Binder design against an archaeal manganese transport regulator

The target was the manganese transport regulator from Candidatus Bathyarchaeota archaeon.

Target sequence: MKISPAIEEFLEAIYKLQKDEGCAKTTQLAKLLNVALGTVTNTVEKLERLNLIVHIAYKGVKLTKKGEALALSIIRRHRLSERLLADFLCVEWDEVHEKACLIEHGISDEVASLIEKKLNYPKTCPHGNPIPTQDGHIEEEKELILLTKLKPQEKFTIIKITEEKSELLKYLKKHNLTPGSAAEVVSLHPLNDSILVNVNDEPCCLTQQAASRIWVKKL

Starting minibinder, the initial template: HEEDEEEEIERERQRQILRLLRQLTKVLGLDNADDDPDDDPDDDLPSSPNGRRMWEILRLLADILEIEDEAVIRRLFRIYLRERRARQ

Here is the predicted structure of the unmutated complex.
């Protein structure tokens, strides 16, 4: 089945919103993809005719099994592209997502598998997110929790970061809040909606929004 | 007939390598003609910094896609350079 790059981006976006919130609302898709709501409505109707999504009354849309398989194939190409860019082409950690978005649609499943082989079968992208297997399976790390769920004095290791916007990634890189880094929650401040952490004895303040994109494992 | 299928797979890989080279050079900012002297597509190796980087990327892609024939790799680079020149 030949799917346009625009359709591929919709499938990927629905997958990500569905994982976060159970379904993807059309207003969320319009915001995430930066397109008019009418474009989302037209595309959703096309995806439904292709049996790639279903409507859930009053909640939004969800992927079918067929739609999920396509979305995972696209995510696999994306995350392998990030590895290629980071590991062989020296693209900065905070820039790989944006550049991968530009090349992933031109990568066939065969080329993705050849990239995977050359990279010695990486399990995660540079931001710690799992790379789907060729048969559409994702191996999730067990016992992951959101940084927002930790209490003061709890120590943790960063496992994956689901935010892909360059501005937040640049901030996290500057403060050594990257996959594999160890840190400790210092305080939670509900009135200013912030979380203070220590990384290598250096304090770093994170908004609730930023922390909700950081998945950790307790030490 | 198995040789025919193998030749078609090889030709498809060559098309994919050119597509990916175009995408990577654009994403990495290497196809800006204003910053490079023109490399002669008839010469053996590129002389400009961006040309050398594009050649390095092509060789990486050839290694990944299992294209080993040096003459094929050089021909692909010449095709890319001629395409780039035509876009200017």
């Amino acid at each position: 089945m030949k799917i346009s790059p625009a359709i591929e981006e919709f499938l990927e976006a629905i997958y990500k919103l569905q994982k976060d919130e159970g379904c993807a609302k059309t207003t969320q898709l319009a915001k995430l993809l930066n397109v008019a709501l009418g474009t989302v409505t037209n595309t959703v109707e096309k995806l439904e005719r292709l049996n790639l999504i279903v409507h859930i009354a009053y909640k939004g849309v969800k992927l079918t099994k067929k739609g999920e398989a396509l979305a995972l194939s696209i995510i696999r190409r994306h995350r392998l592209s990030e590895r290629l860019l980071a590991d062989f082409l020296c693209v900065e950690w905070d820039e790989v997502h944006e550049k991968a978005c530009l090349i992933e649609h031109g990568i066939s499943d065969e080329v993705a598998s050849l990239i995977e082989k050359k990279l010695n079968y990486p399990k995660t992208c540079p931001h710690g997110n799992p790379i789907p297997t060729q048969d559409g399976h994702i191996e999730e790390e067990k016992e992951l929790i959101l940084l927002t769920k930790l209490k003061p004095q709890e120590k943790f290791t960063i496992i994956k970061i689901t935010e892909e916007k360059s501005e937040l990634l640049k901030y996290l890189k500057k403060h050594n809040l990257t996959p594999g880094s160890a840190a400790e929650v210092v305080s939670l401040h509900p009135l200013n909606d912030s979380i203070l952490v220590n990384v290598n004895d250096e304090p770093c303040c994170l908004t609730q929004q930023a922390a909700s994109r950081i998945w950790v494992k307790k030490l | 007939h198995e040789e025919d299928e193998e030749e078609e797979i090889e030709r498809e890989r060559q098309r994919q390598i050119l597509r990916l080279l175009r995408q990577l050079t654009k994403v990495l900012g290497l196809d800006n003609a204003d910053d490079d002297p023109d490399d002669d597509p008839d010469d053996d190796l590129p002389s400009s910094p961006n040309g050398r980087r594009m050649w390095e990327i092509l060789r990486l892609l050839a290694d990944i896609l299992e294209i080993e024939d040096e003459a094929v790799i050089r021909r692909l680079f010449r095709i890319y350079l001629r395409e780039r020149r035509a876009r200017q």

Every structure and binding outcome here was predicted by computation, not measured.

Step 1. Binder Arg53 to Met and Glu66 to Val were tried together. Arg53, in helix 2, had hydrogen-bonded to the backbone of target Leu89, and loop residue Glu66 had formed a salt bridge with target Lys117. The pair was computed to be strongly unfavorable. The binder could no longer be placed reliably, perhaps because neither nonpolar side chain could make those polar links.

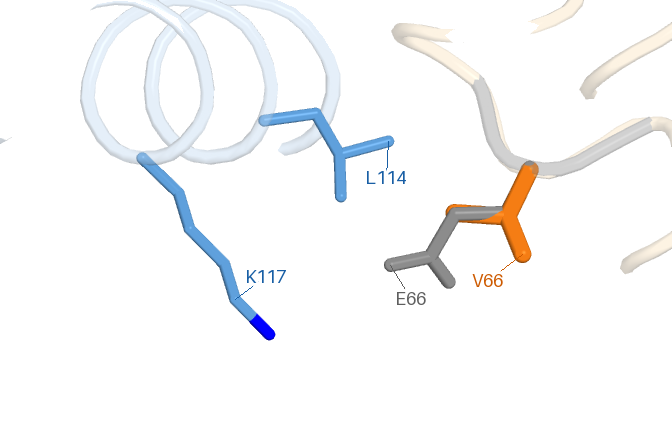
Binder Glu66 to Val, with the old side chain gray, the new one orange, and target Leu114 and Lys117 blue. The close-ups each come from a single predicted structure, whose polar contacts are dashed; only those that persist from model to model count as bonds in the text.

Step 2. The replacements were Leu18 to Ile and Arg19 to Gln in helix 1, and Glu56 to Arg in helix 2. Only Arg19 had steadily touched the target, at Gly106. The computed effect was neutral, and the template stayed. None of the new residues held a contact, suggesting that the one from Arg19 was dispensable.

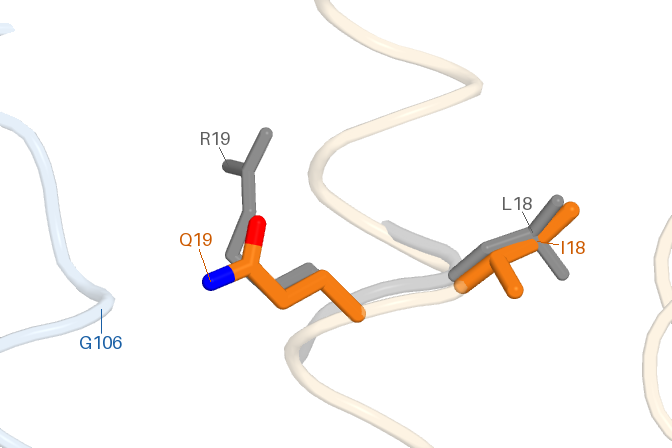
Binder Arg19 to Gln and Leu18 to Ile, with target Gly106.

Step 3. Arg13 to Glu in helix 1 accompanied Leu65 to Glu in helix 2 and Glu66 to Asp. The old residues had, respectively, paired with target Glu110, rested on Val111 and paired with Lys117. This set was computed to be unfavorable. No dependable binding arrangement emerged, plausibly because the added acids repelled target Glu110 and suited nonpolar Val111 poorly.

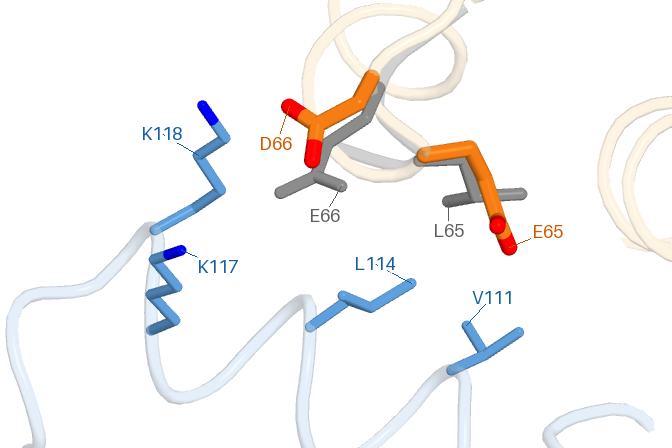
Binder Leu65 to Glu and Glu66 to Asp, with target Val111, Leu114, Lys117 and Lys118.

Step 4. Ile9 to Glu and Arg19 to Ile in helix 1 joined Ile57 to Met in helix 2. Arg19 had rested on target Gly106, while Ile9 and Ile57 had grazed target Glu110 and Leu89. The result was computed to be unfavorable. Ile19 and Met57 made only faint contacts, and Glu9 lay near target Glu110, where repulsion may have hurt. Packing also shifted around target Ile103 and Leu114.

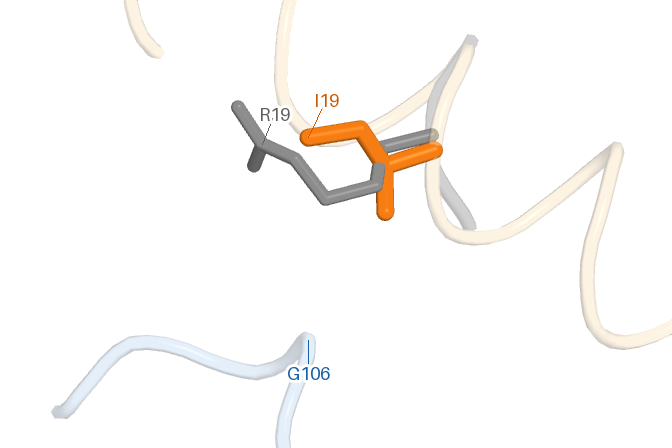
Binder Arg19 to Ile, with target Gly106.

Step 5. Gln23 to Leu and Val27 to Ala, both in helix 1, came with Leu65 to Phe. Gln23 had touched target Ile103, Val27 target Lys99, Leu102 and Ile103, and Leu65 target Val111. Computed to be strongly favorable, this design became the template. Leu23 lay against target Ile103, Ala27 kept target Leu102 and a backbone hydrogen bond to Lys99, and Phe65 covered target Val111 and Leu114. Better hydrophobic fit probably helped, though no replacement was tested alone.

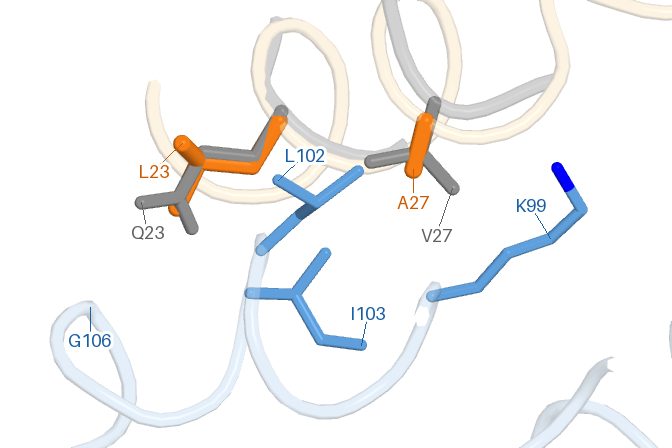
Binder Val27 to Ala and Gln23 to Leu, with target Lys99, Leu102, Ile103 and Gly106.

Step 6. Ala27 to Val was paired with Glu70 to Ala in helix 3. Ala27 had engaged target Lys99 and Leu102, while Glu70 had no lasting contact. The pair was computed to be highly unfavorable. Val27 reached target Ile103 as Leu23 lost it, suggesting that the branched side chain crowded the helix out of position.

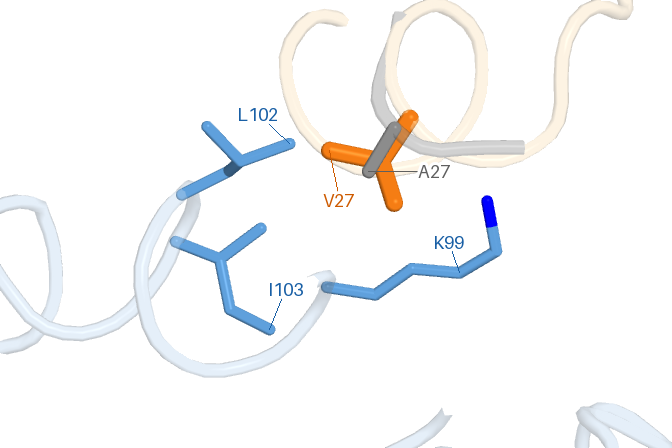
Binder Ala27 to Val, with target Lys99, Leu102 and Ile103.

Step 7. Ala27 to Val, beside target Lys99 and Leu102, was next combined with Arg11 to Ile, a helix 1 site off the interface. The computed outcome was strongly unfavorable. Again Val27 touched target Ile103 and Leu23 let go. The same loss with a different companion pointed to valine as the cause.

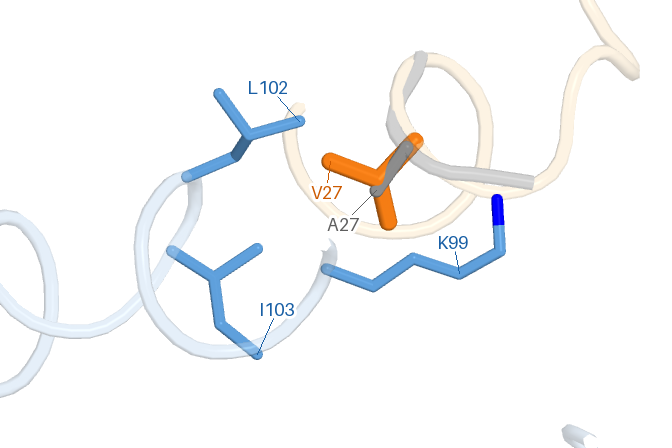
Binder Ala27 to Val beside target Lys99, Leu102 and Ile103.

Step 8. Arg19 to Gln was made with Ala27 to Met. Arg19 had brushed target His105 and Gly106, and Ala27 had met target Lys99 and Leu102. This was computed to be unfavorable by a wide margin. Met27 extended to target Leu85 but lost the backbone hydrogen bond to Lys99, consistent with a site that preferred a small residue.

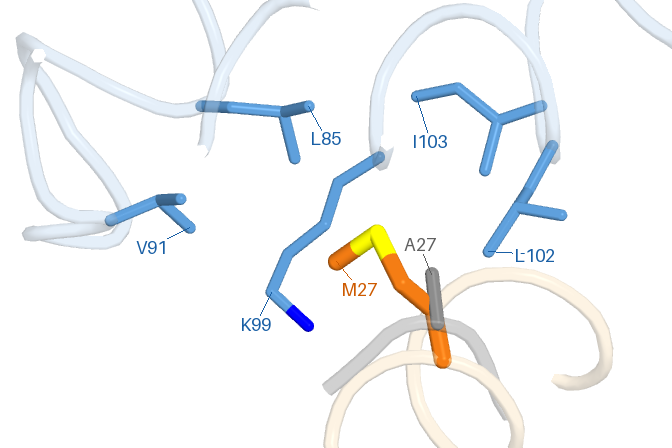
Binder Ala27 to Met, with target Leu85, Val91, Lys99, Leu102 and Ile103.

Step 9. Leu23 to Asn and Glu66 to Tyr altered the partners of target Ile103 and Lys117, respectively. Together they were computed to be very unfavorable. Asn23 still met target Ile103, and Tyr66 lay against target Leu114 and Lys117, hydrogen-bonding to the lysine. A polar amide on a nonpolar surface, the lost salt bridge, or both could explain the drop.

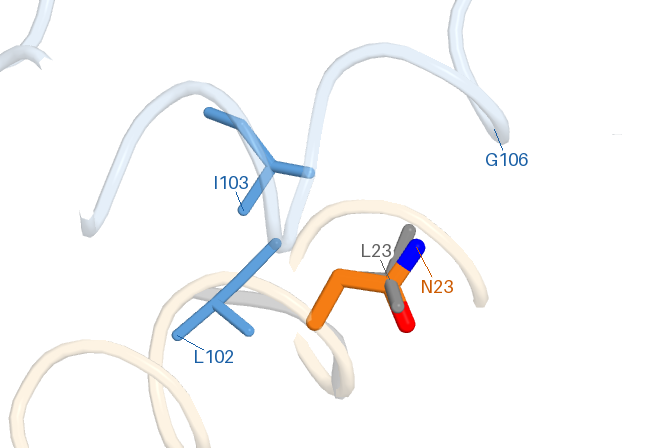
Binder Leu23 to Asn, with target Leu102, Ile103 and Gly106.

Step 10. Gln16 to Gly in helix 1, Leu60 to Ala in helix 2 and Glu66 to Arg were combined. Gln16 had touched target Val111, Leu60 target Phe88 and Leu89, and Glu66 target Lys117. The combination was computed to be strongly unfavorable. The binder's placement became uncertain. Glycine may have loosened the helix, alanine reduced hydrophobic cover, or arginine repelled the lysine.

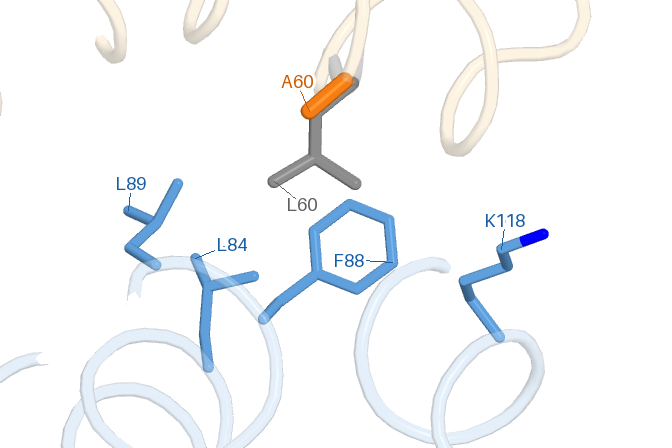
Binder Leu60 to Ala, with target Leu84, Phe88, Leu89 and Lys118.

Step 11. Helix 1 received Arg19 to Gln and Leu21 to Met. Arg19 had skimmed target His105 and Gly106, and Leu21 had no regular target partner. The pair was computed to be favorable and entered the template. Gln19 only grazed target Gly106 and Met21 stayed off the interface, but Leu23 gained contact with that glycine. The helix may have settled closer, though neither new side chain's contacts explained the gain.

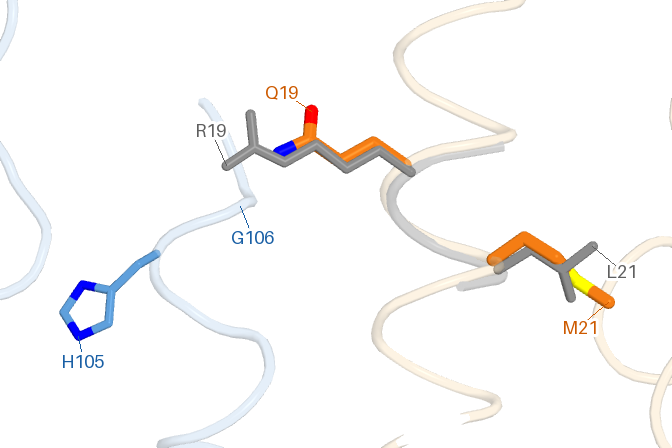
Binder Arg19 to Gln and Leu21 to Met, with target His105 and Gly106.

Step 12. Glu12 to Arg and Gln19 to His followed in helix 1. Glu12 had no steady contact, and Gln19 had grazed target Gly106. The change was computed to be unfavorable. His19 remained marginal, and Arg12 formed a salt bridge with target Glu110, so the contacts left the decline unexplained.

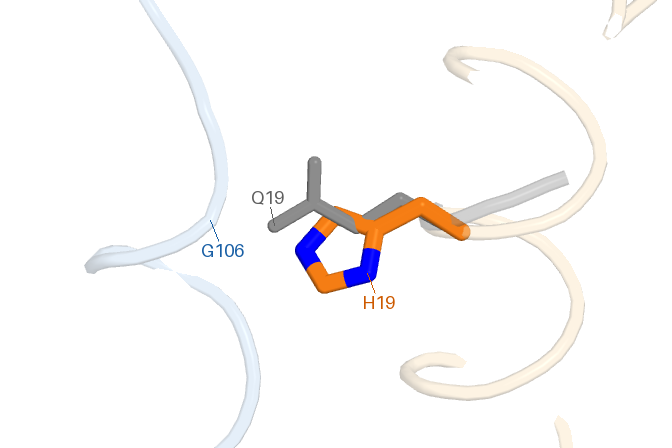
Binder Gln19 to His, with target Gly106.

Step 13. This step made Gln19 to Ser, Arg53 to Ile and Leu60 to Met. The old residues had, respectively, brushed target Gly106, bonded to the Leu89 backbone, and covered Phe88 and Leu89. The set was computed to be highly unfavorable. Met60 kept both partners, whereas Ser19 and Ile53 had none. Loss of the Arg53 hydrogen bond was a likely contributor, echoing step 1.

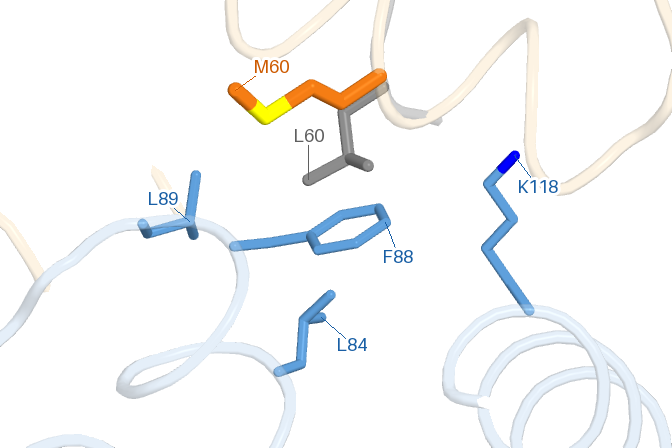
Binder Leu60 to Met, with target Leu84, Phe88, Leu89 and Lys118.

Step 14. Helix 2 received Leu60 to Ile, Asp63 to Glu and Ile64 to Phe. Leu60 had covered target Phe88 and Leu89, Asp63 had a salt bridge with target Lys118, and Ile64 had nestled among target Leu114, Ile115 and Lys118. The computed effect was strongly unfavorable. Ile60 lost target Leu89, Glu63 lost the bridge, and Phe64 traded target Leu114 for Leu84 and Phe88. The bulky ring may have displaced its neighbors.

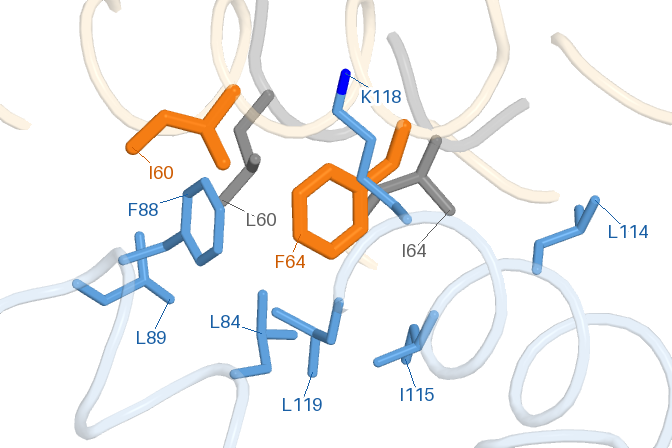
Binder Ile64 to Phe and Leu60 to Ile, with target residues including Leu84, Phe88, Leu89, Leu114, Ile115 and Lys118.

Step 15. Gln19 to His, at the light contact with target Gly106, came with Asp69 to Ser, a loop site without a target partner. These were computed to be unfavorable. His19 sat more fully on the glycine, and Ser69 remained unengaged. The contacts gave no clear reason, although step 12 had also carried histidine.

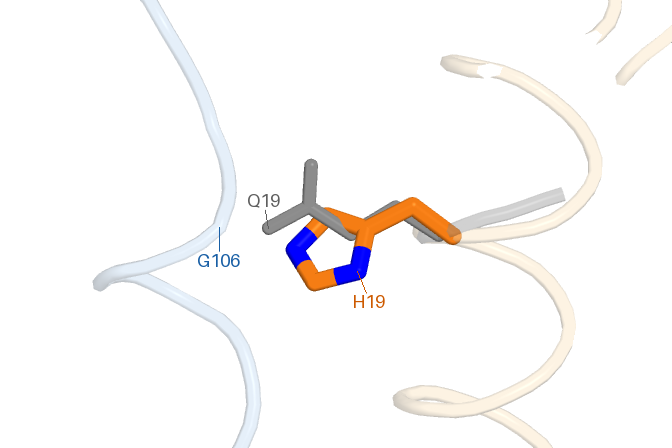
Binder Gln19 to His beside target Gly106.

Step 16. Glu3 to Leu in helix 1 and Ile67 to Val in a loop changed residues with no lasting target contact. They were computed to be about neutral and were not kept. Neither new residue engaged the target, which probably explained the indifference.

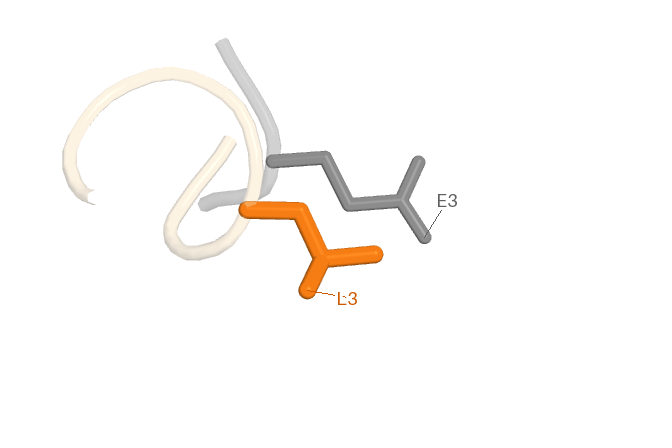
Binder Glu3 to Leu, with the old binder overlaid on the new pose and no target residue close enough to draw.

Step 17. Gln16 to Ser, Asp63 to Arg and Ile64 to Phe were made together. Gln16 had touched target Val111, Asp63 target Lys118, and Ile64 target Leu114, Ile115 and Lys118. The design was computed to be very unfavorable. Ser16 only skimmed its partner, Arg63 disengaged, and Phe64 again shifted toward target Leu84 and Phe88. Leu60 lost target Leu89, and Glu66 switched from target Lys117 to Lys118. Charge reversal and added bulk probably disturbed helix 2.

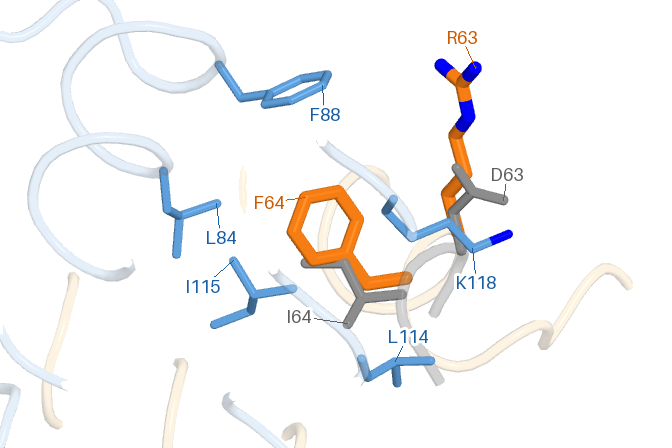
Binder Ile64 to Phe and Asp63 to Arg, with target Leu84, Phe88, Leu114, Ile115 and Lys118.

Step 18. Lys26 to Arg in helix 1 and Asp36 to Glu in a loop involved sites off the interface. The computed outcome was essentially unchanged, and the template stayed. Both kept their charge and gained no contact, so the target presumably met much the same surface.

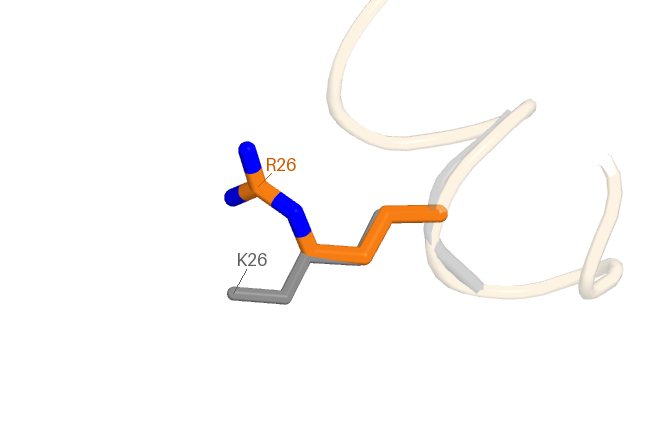
Binder Lys26 to Arg, with no target residue close enough to draw.

The best design came from step 11 and carried Arg19 to Gln, Leu21 to Met, Gln23 to Leu, Val27 to Ala and Leu65 to Phe. It was computed to be far more favorable than the start, with a confidently predicted interface.

Final sequence: HEEDEEEEIERERQRQILQLMRLLTKALGLDNADDDPDDDPDDDLPSSPNGRRMWEILRLLADIFEIEDEAVIRRLFRIYLRERRARQ

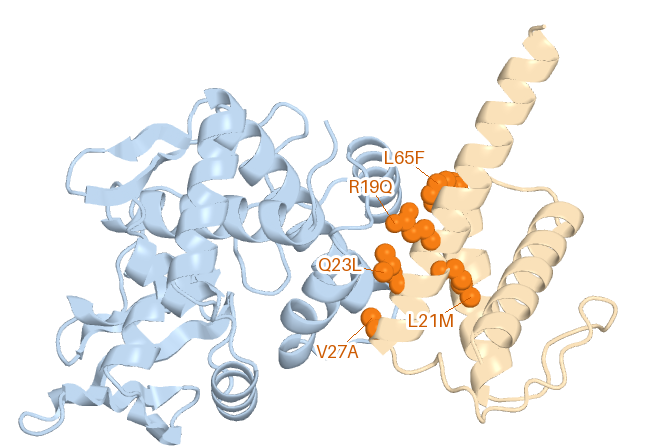
The final complex, with the target pale blue, the binder pale orange, and side chains that differ from the start as orange spheres.

The predictions favored two binder helices covering a hydrophobic surface with closely fitted side chains. In helix 1, this meant leucines at 20, 23 and 24 against target Ile107, Ile103 and Leu89, Gln16 on target Val111, and a small Ala27 by target Lys99 and Leu102. In helix 2, it meant aliphatic Leu60 on target Phe88 and Leu89, Ile64 on target Leu114 and Ile115, and aromatic Phe65 over target Val111 and Leu114. The favored polar links ran from Arg53 to the backbone of target Leu89, and from acidic Asp63 and Glu66 to target Lys118 and Lys117.

The predictions disfavored designs with valine or methionine at binder position 27, phenylalanine at 64, asparagine at 23, histidine at 19, added acids near target Glu110 and Val111, or broken polar links. Because replacements always came in groups, each preference remained an inference, best supported for the small side chain at 27.